Antibody Fv variants against a Streptomycetaceae DUF1036 domain-containing protein

Target, the DUF1036 domain-containing protein: MLKFINGYSAKINVMIERLDNGCRPEPWRRTGWWVIEPGGSKVAYGGDLADVNRYWYWFAFATDGRKWSGPFPENVPHSVFDWCPDVASSPSMNIGMRKLDVNGADDKVLRLVQ

Starting Fv, numbered sequentially along each chain: VH: EVQLVQSGAEVKKPGASVKVSCKASGYTYHHNYIHWVRQAPGQGLEWIGGIYPHPDLAYYRRKFQGRVTMTADTSTSTVYMELSSLRSEDTAVYYCARYYLTLDVYIYGLLYWGQGTLVTVSS VL: DVQVTQSPSSLSASVGDRVTITCRSSQSLLSDSGFNFLSWYLHKPGKAPQLLIYDASTRASGVPDRFSGSGSGTDFTLTISSLQPEDFATYYCLQVYGTPSTFGQGTKVEIK

Modelled complex:
């Protein structure tokens, strides 16, 4: 299980990228947006994380402009999505994802703070 | 411009191993799936496998499973294909190749090719 | 595994001829987004293969407009509208829809 907790003062939007060997042409499925109220939480993936891949990717931003970003570039739609992208989305945004190393763990909880 | 530069030609005996390198410039490794393709004399093009340099995730054609290993060194933007237990039928030109993928442009055709590496397996 | 089969395996033609090569896939290569994950290559001895067509019908940059691709799903065609001296080569289709990726057997286009 991959769970996000909003420990921040504003609403957050979260996306993930995961390995899915059912995706064509590449196995990198992207899913978002989970909208999480301050103090709230959402489960972004319910299965065992290590059974999928050691590395998972994610990005979040708050309605006040705060971002949880990293060095892994990606194009994502503004609207809700769950897809195996084979073209850039429109309308879209370019983001930088963070890497999550699950290192054999089946469950991870990410708490987003200031 | 994107370039794929491979290591030089190699001569090997049956039963040995060969490790061919492919240095890729100009992209993040996350989106840069590197294909390996060979052509033996008088034969067509044959897909061997491919690698995502990060997270070092490789896929192999079943024919090569157990004899091929693909690895990446992201600090040098280099991928490697190692073929073990070499046989005379492994004599071929080995190519690395990749797509052109950006945040806005998705071309799922092998636009960029290395120059090829001749591997000769002879007694 | 997804297989692709080319036809013919070879052909003889003259400069100026119209040449047609087919590629048939064992399963559909069409994505939910409407893209076909089939590409065409030209290969000459001593050179790396050259991408001609991707997404079944889109010419790669710098490829002459005498090369065209058509088809969708399982049946694809490469057409050379007026064969030039530099077009005598071996042509391959490649599917990248499934893993492993697979090449067709090749079509050798020879001077008549």
């Amino acid at each position: 299980m991959l769970k996000f907790i909003n420990g921040y003062s504003a609403k957050i939007n979260v996306m993930i990228e995961r390995l899915d060997n059912g995706c064509r042409p590449e196995p990198w499925r992207r899913t978002g947006w989970w909208v999480i109220e301050p103090g709230g939480s959402k489960v972004a993936y319910g299965g065992d994380l290590a059974d999928v891949n050691r590395y998972w990717y994610w990005f979040a931003f708050a309605t006040d402009g705060r971002k949880w970003s990293g060095p892994f570039p990606e194009n994502v739609p503004h609207s809700v999505f769950d897809w195996c992208p084979d073209v850039a989305s429109s309308p879209s945004m370019n983001i930088g994802m963070r890497k999550l190393d699950v290192n054999g763990a089946d469950d991870k909880v990410l708490r987003l703070v200031q | 411009e994107v370039q794929l530069v491979q290591s030089g030609a190699e001569v090997k005996k049956p039963g040995a191993s060969v490790k061919v390198s492919c240095k890729a410039s100009g992209y993040t490794y996350h989106h840069n799936y590197i294909h390996w393709v060979r052509q033996a004399p008088g034969q067509g093009l044959e897909w061997i496998g491919g690698i995502y340099p990060h997270p070092d995730l490789a896929y192999y054609r079943r024919k090569f499973q157990g004899r091929v290993t693909m690895t990446a060194d992201t600090s040098t933007s280099t991928v490697y294909m190692e073929l073990s237990s070499l046989r005379s039928e492994d004599t071929a030109v080995y190519y690395c190749a990749r797509y052109y993928l950006t945040l806005d442009v998705y071309i799922y055709g092998l636009l960029y090719w290395g120059q090829g590496t001749l591997v000769t397996v002879s007694s | 595994d997804v297989q692709v089969t080319q036809s013919p395996s070879s052909l003889s033609a003259s400069v100026g001829d119209r040449v047609t090569i087919t590629c048939r896939s064992s399963q559909s290569l069409l994505s939910d987004s409407g893209f076909n994950f089939l590409s065409w290559y030209l290969h000459k001895p001593g050179k790396a293969p050259q991408l001609l067509i991707y997404d079944a019908s889109t010419r790669a940059s710098g490829v002459p407009d005498r090369f065209s691709g058509s088809g969708s799903g399982t049946d694809f065609t490469l057409t050379i509208s007026s064969l030039q001296p530099e077009d005598f080569a071996t042509y391959y289709c490649l599917q990248v829809y499934g893993t492993p990726s697979t090449f067709g057997q090749g079509t050798k286009v020879e001077i008549k």

All structures and binding effects here are computed, and confirming them would take experiments.

With heavy-chain Tyr106Leu introduced in CDR-H3, predicted affinity for the target holds about steady. Tyrosine lies against target Asp86, Val87 and Ala88, whereas leucine only grazes Ala88, so the ring's packing appears dispensable. The starting sequence remains the working design.

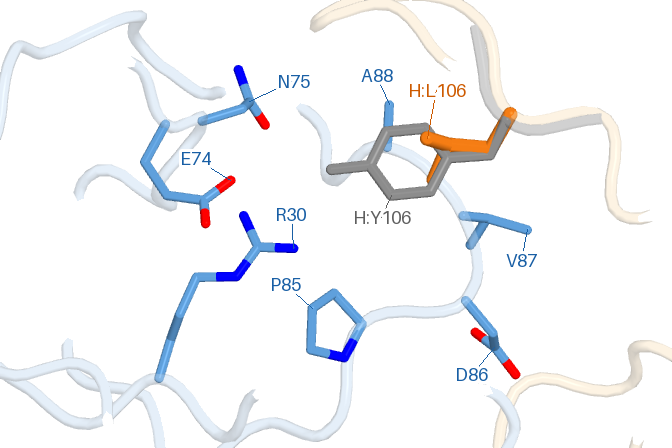
Heavy-chain Tyr106Leu, with the old side chain in gray, the new one in orange, and target residues including Asp86, Val87 and Ala88 in blue. Here and below, any dashes link polar atoms that lie close in one sampled model; the text counts only contacts that most of the models share.

Compared with the working design, the heavy-chain His31Arg candidate ranks higher for predicted binding. This CDR-H1 histidine hardly reaches target Glu74, while arginine forms salt bridges with target Glu26 and Glu74 and rests on Trp28. Those gains probably outweigh the nearby positive charge of target Arg30. The replacement is carried forward.

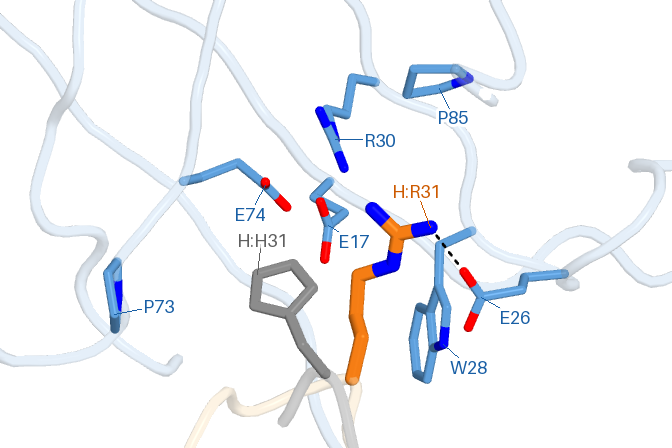
Heavy-chain His31Arg with target Glu26, Trp28, Arg30 and Glu74.

For heavy-chain Tyr106Asp, computed affinity is diminished versus the working design. Tyrosine, which now also hydrogen-bonds to target Arg30, gives way to an aspartate that merely brushes target Asp86 and Val87. Since leucine is tolerated in the starting sequence, repulsion from Asp86 is a likelier cause than lost packing, though the hydrogen bond may matter too. Tyrosine stays.

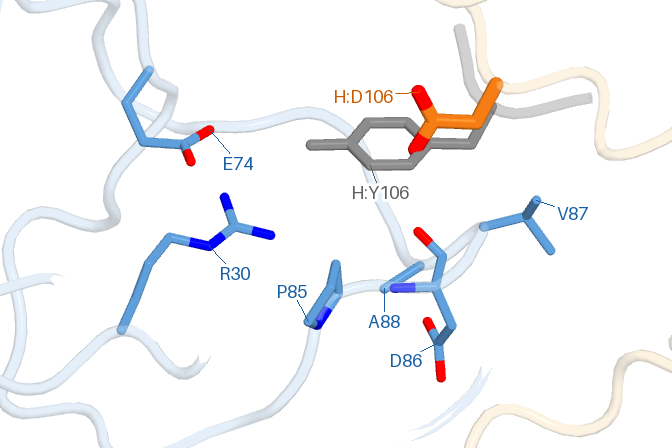
Heavy-chain Tyr106Asp beside target Arg30, Asp86, Val87 and Ala88.

Built from the working design, the heavy-chain Arg31Gly candidate is predicted to be a much weaker binder. Glycine has no side chain to pair with target Glu26 and Glu74 or to cover Trp28, which plausibly explains the drop. No reliable bound structure emerges, and arginine is kept.

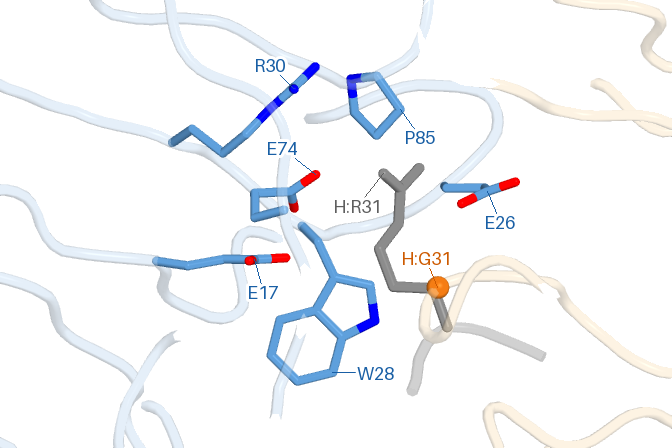
Heavy-chain Arg31Gly amid target Glu17, Glu26, Trp28 and Glu74.

With heavy-chain Tyr59Lys introduced in CDR-H2, modelled affinity falls. The tyrosine's hydrogen bond to target Asn21 becomes a glancing contact, and elsewhere heavy-chain Tyr108 stops packing against target Asp86. A rigid ring may position a polar group here better than a flexible lysine can. The replacement is dropped.

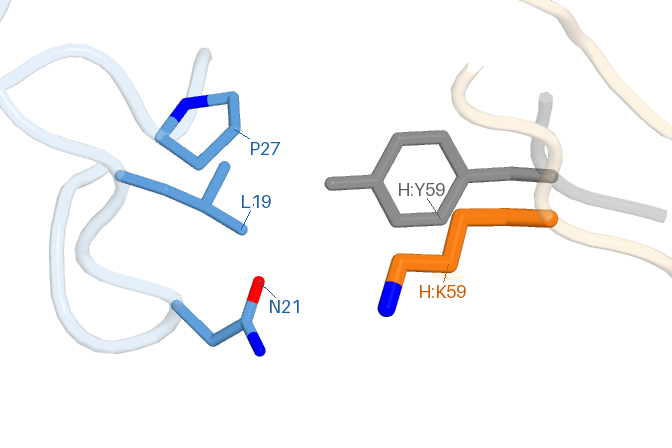
Heavy-chain Tyr59Lys with target Leu19, Asn21 and Pro27.

Set against the working design, the heavy-chain Tyr52Leu candidate ranks far lower for predicted binding. This CDR-H2 tyrosine hydrogen-bonds to target Glu26 and sits against Pro27 and Trp28. Leucine lacks both hydroxyl and ring, and either loss could matter, but the new complex is too uncertain to interpret. Tyrosine is retained.

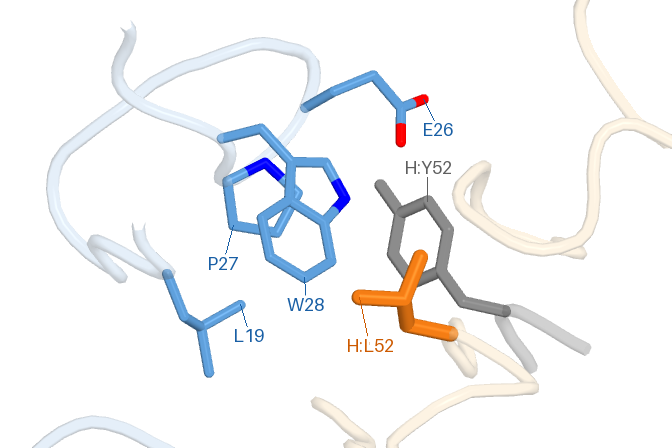
Heavy-chain Tyr52Leu near target Glu26, Pro27 and Trp28.

For heavy-chain Leu101Asp in CDR-H3, expected affinity is sharply diminished. Leucine only skims target Glu26, so lost contact hardly explains the size of the effect. A carboxylate near that glutamate may be repelled, although there is no dependable bound arrangement to check this against. The working design is unchanged.

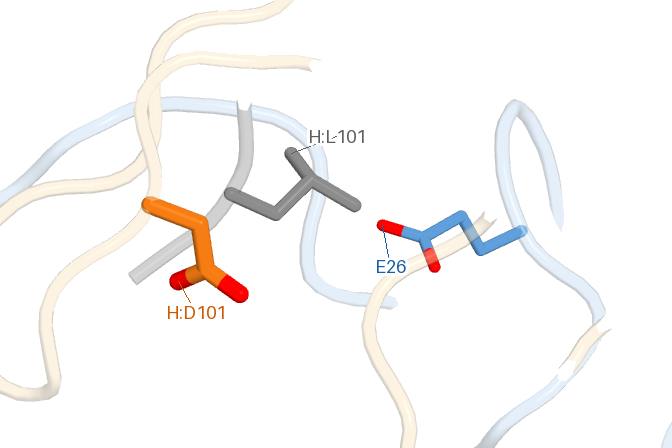
Heavy-chain Leu101Asp and target Glu26.

The heavy-chain Arg31Trp candidate is modelled as a far weaker binder than the working design and is set aside. Its placement on the target is unresolved, but tryptophan cannot reproduce the salt bridges to target Glu26 and Glu74. With tiny glycine and bulky tryptophan both faring badly, this site seems to call for a long, positively charged side chain.

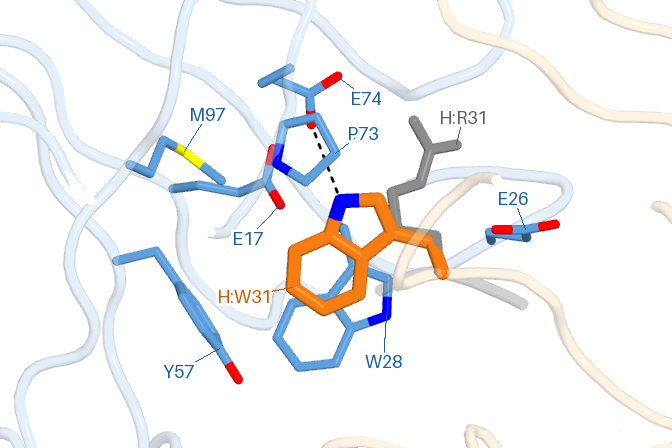
Heavy-chain Arg31Trp among target Glu17, Glu26, Trp28 and Glu74.

With heavy-chain Leu103Arg introduced in CDR-H3, predicted affinity declines. Leucine nestles against target Pro73, Glu74 and Asn94, whereas arginine keeps only Asn94 and forms no salt bridge with the glutamate. Heavy-chain Arg31 and Tyr106 gain packing against target Pro85, apparently too little to offset the lost nonpolar fit. Leucine stays.

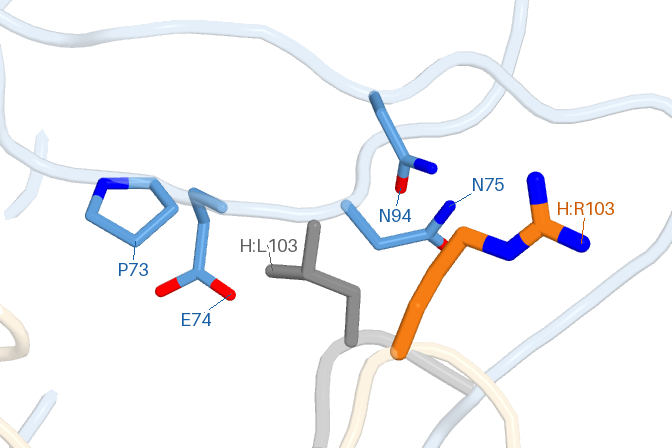
Heavy-chain Leu103Arg beside target Pro73, Glu74 and Asn94.

Benchmarked against the working design, the light-chain Phe35Lys candidate ranks higher for computed binding. This CDR-L1 position trades packing against target Val87 for a faint contact with target Asp86, and heavy-chain Tyr106 also loses its hold on Val87. The contacts do not explain the gain, though longer-range attraction between lysine and Asp86 might. The replacement joins the working design.

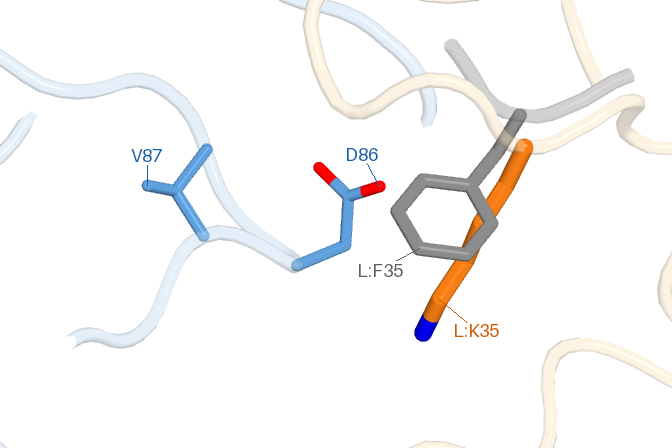
Light-chain Phe35Lys with target Asp86 and Val87.

For heavy-chain Tyr108Lys, predicted affinity is greatly diminished versus the working design. This CDR-H3 tyrosine lies against target Pro25, Glu26 and Asp86 and hydrogen-bonds to Glu26. The lysine candidate cannot be placed reliably, suggesting that positive charge is no substitute for the ring and hydroxyl, even among acidic neighbours. It is not carried forward.

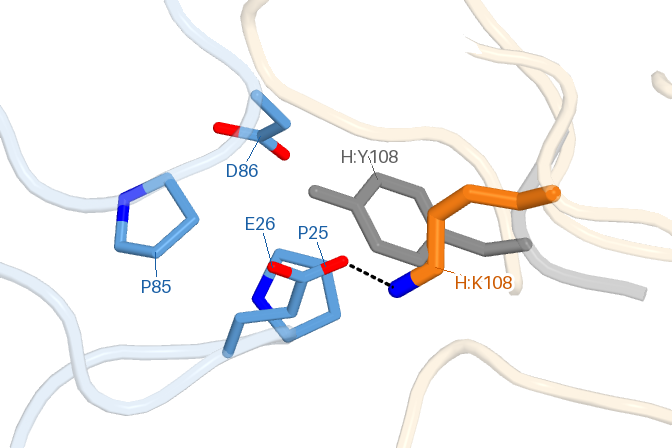
Heavy-chain Tyr108Lys near target Pro25, Glu26 and Asp86.

Made from the same working design, the heavy-chain Tyr108Arg candidate is expected to bind far more weakly. Arginine keeps the packing against target Pro25 but loses the tyrosine's contacts with Glu26 and Asp86, while heavy-chain Tyr29 gains a hydrogen bond to the backbone of target Pro73. Both basic replacements point to a need for tyrosine's particular shape and hydrogen bonding, and tyrosine remains.

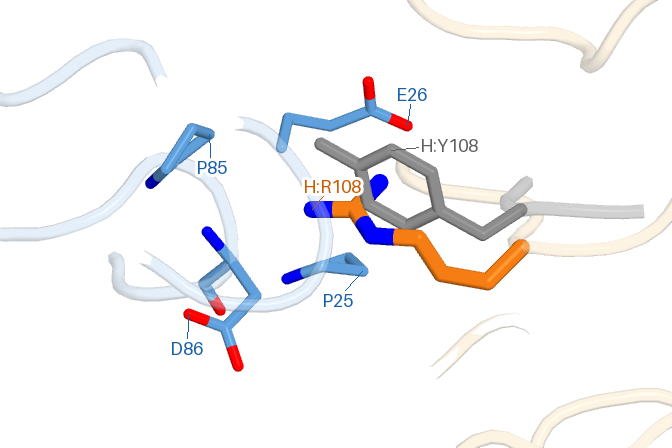
Heavy-chain Tyr108Arg with target Pro25, Glu26, Pro85 and Asp86.

With heavy-chain Pro55Asp introduced in CDR-H2, modelled affinity rises. Proline leans on target Trp28 and Tyr55. Aspartate keeps Trp28 and exchanges Tyr55 for target Tyr57, adding a hydrogen bond that proline's side chain cannot make. Heavy-chain His54 also gains a backbone hydrogen bond with target Lys99, perhaps because the loop can adjust without proline. The working design takes the aspartate.

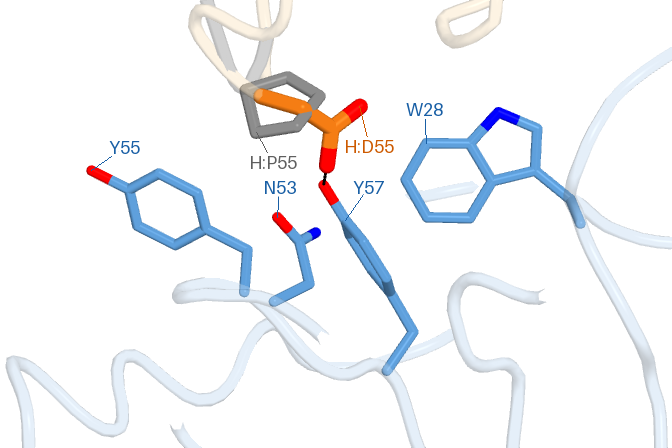
Heavy-chain Pro55Asp beside target Trp28, Tyr55 and Tyr57.

Relative to the working design, the heavy-chain Leu57Ala candidate ranks lower for predicted binding. This CDR-H2 leucine covers target Leu19 and Trp28, whereas alanine makes no lasting contact, probably because a methyl group is too short to reach that hydrophobic patch. Leucine is kept.

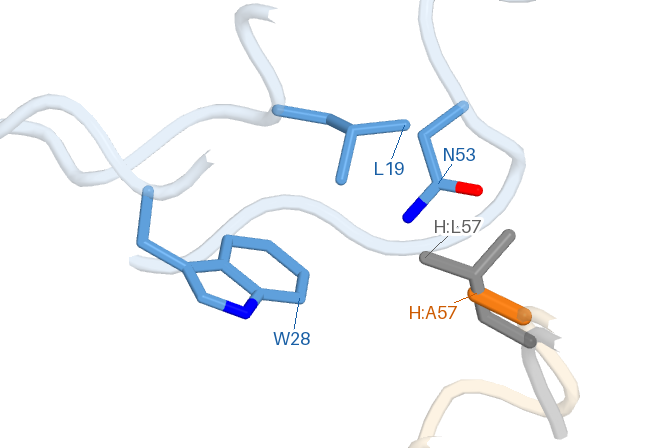
Heavy-chain Leu57Ala with target Leu19, Trp28 and Asn53.

The best design overall combines heavy-chain His31Arg and Pro55Asp with light-chain Phe35Lys. It ranks far above the start for predicted binding, and its interface is modelled with confidence.

Final sequence: VH: EVQLVQSGAEVKKPGASVKVSCKASGYTYHRNYIHWVRQAPGQGLEWIGGIYPHDDLAYYRRKFQGRVTMTADTSTSTVYMELSSLRSEDTAVYYCARYYLTLDVYIYGLLYWGQGTLVTVSS VL: DVQVTQSPSSLSASVGDRVTITCRSSQSLLSDSGKNFLSWYLHKPGKAPQLLIYDASTRASGVPDRFSGSGSGTDFTLTISSLQPEDFATYYCLQVYGTPSTFGQGTKVEIK

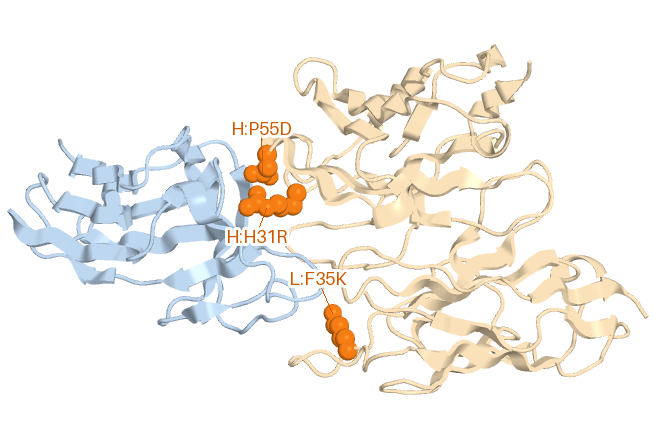
The whole final complex, with the target in pale blue, the binder in pale orange, and side chains that differ from the start as orange spheres.

The predictions favor a binder centred on target Pro25 through Trp28. Heavy-chain positions 52 and 108 do best as tyrosines, which pack along this stretch and hydrogen-bond to target Glu26. Heavy-chain position 31 favors arginine over target Trp28. Its salt bridge in the final model is with target Glu17, so the preference for charge is clearer than the exact partner.

Around that core, the heavy chain does best with leucines at 57 and 103 for packing, tyrosine at 59 to hydrogen-bond with target Asn21, and aspartate at 55 to do the same with target Tyr57. Light-chain position 35 favors lysine over phenylalanine near target Asp86. Light-chain Ser31, Ser33 and Phe37 also contact that aspartate, and light-chain Tyr97 meets target Arg24, but none of these is varied here.

On the heavy chain, the predictions argue against aspartate at 101 or 106 beside the target's acidic residues, against glycine or tryptophan at 31, and against trimming 52 or 57. They also disfavor the basic residues tried at 59, 103 and 108, where a well-fitted neutral side chain appears to count for more than added charge.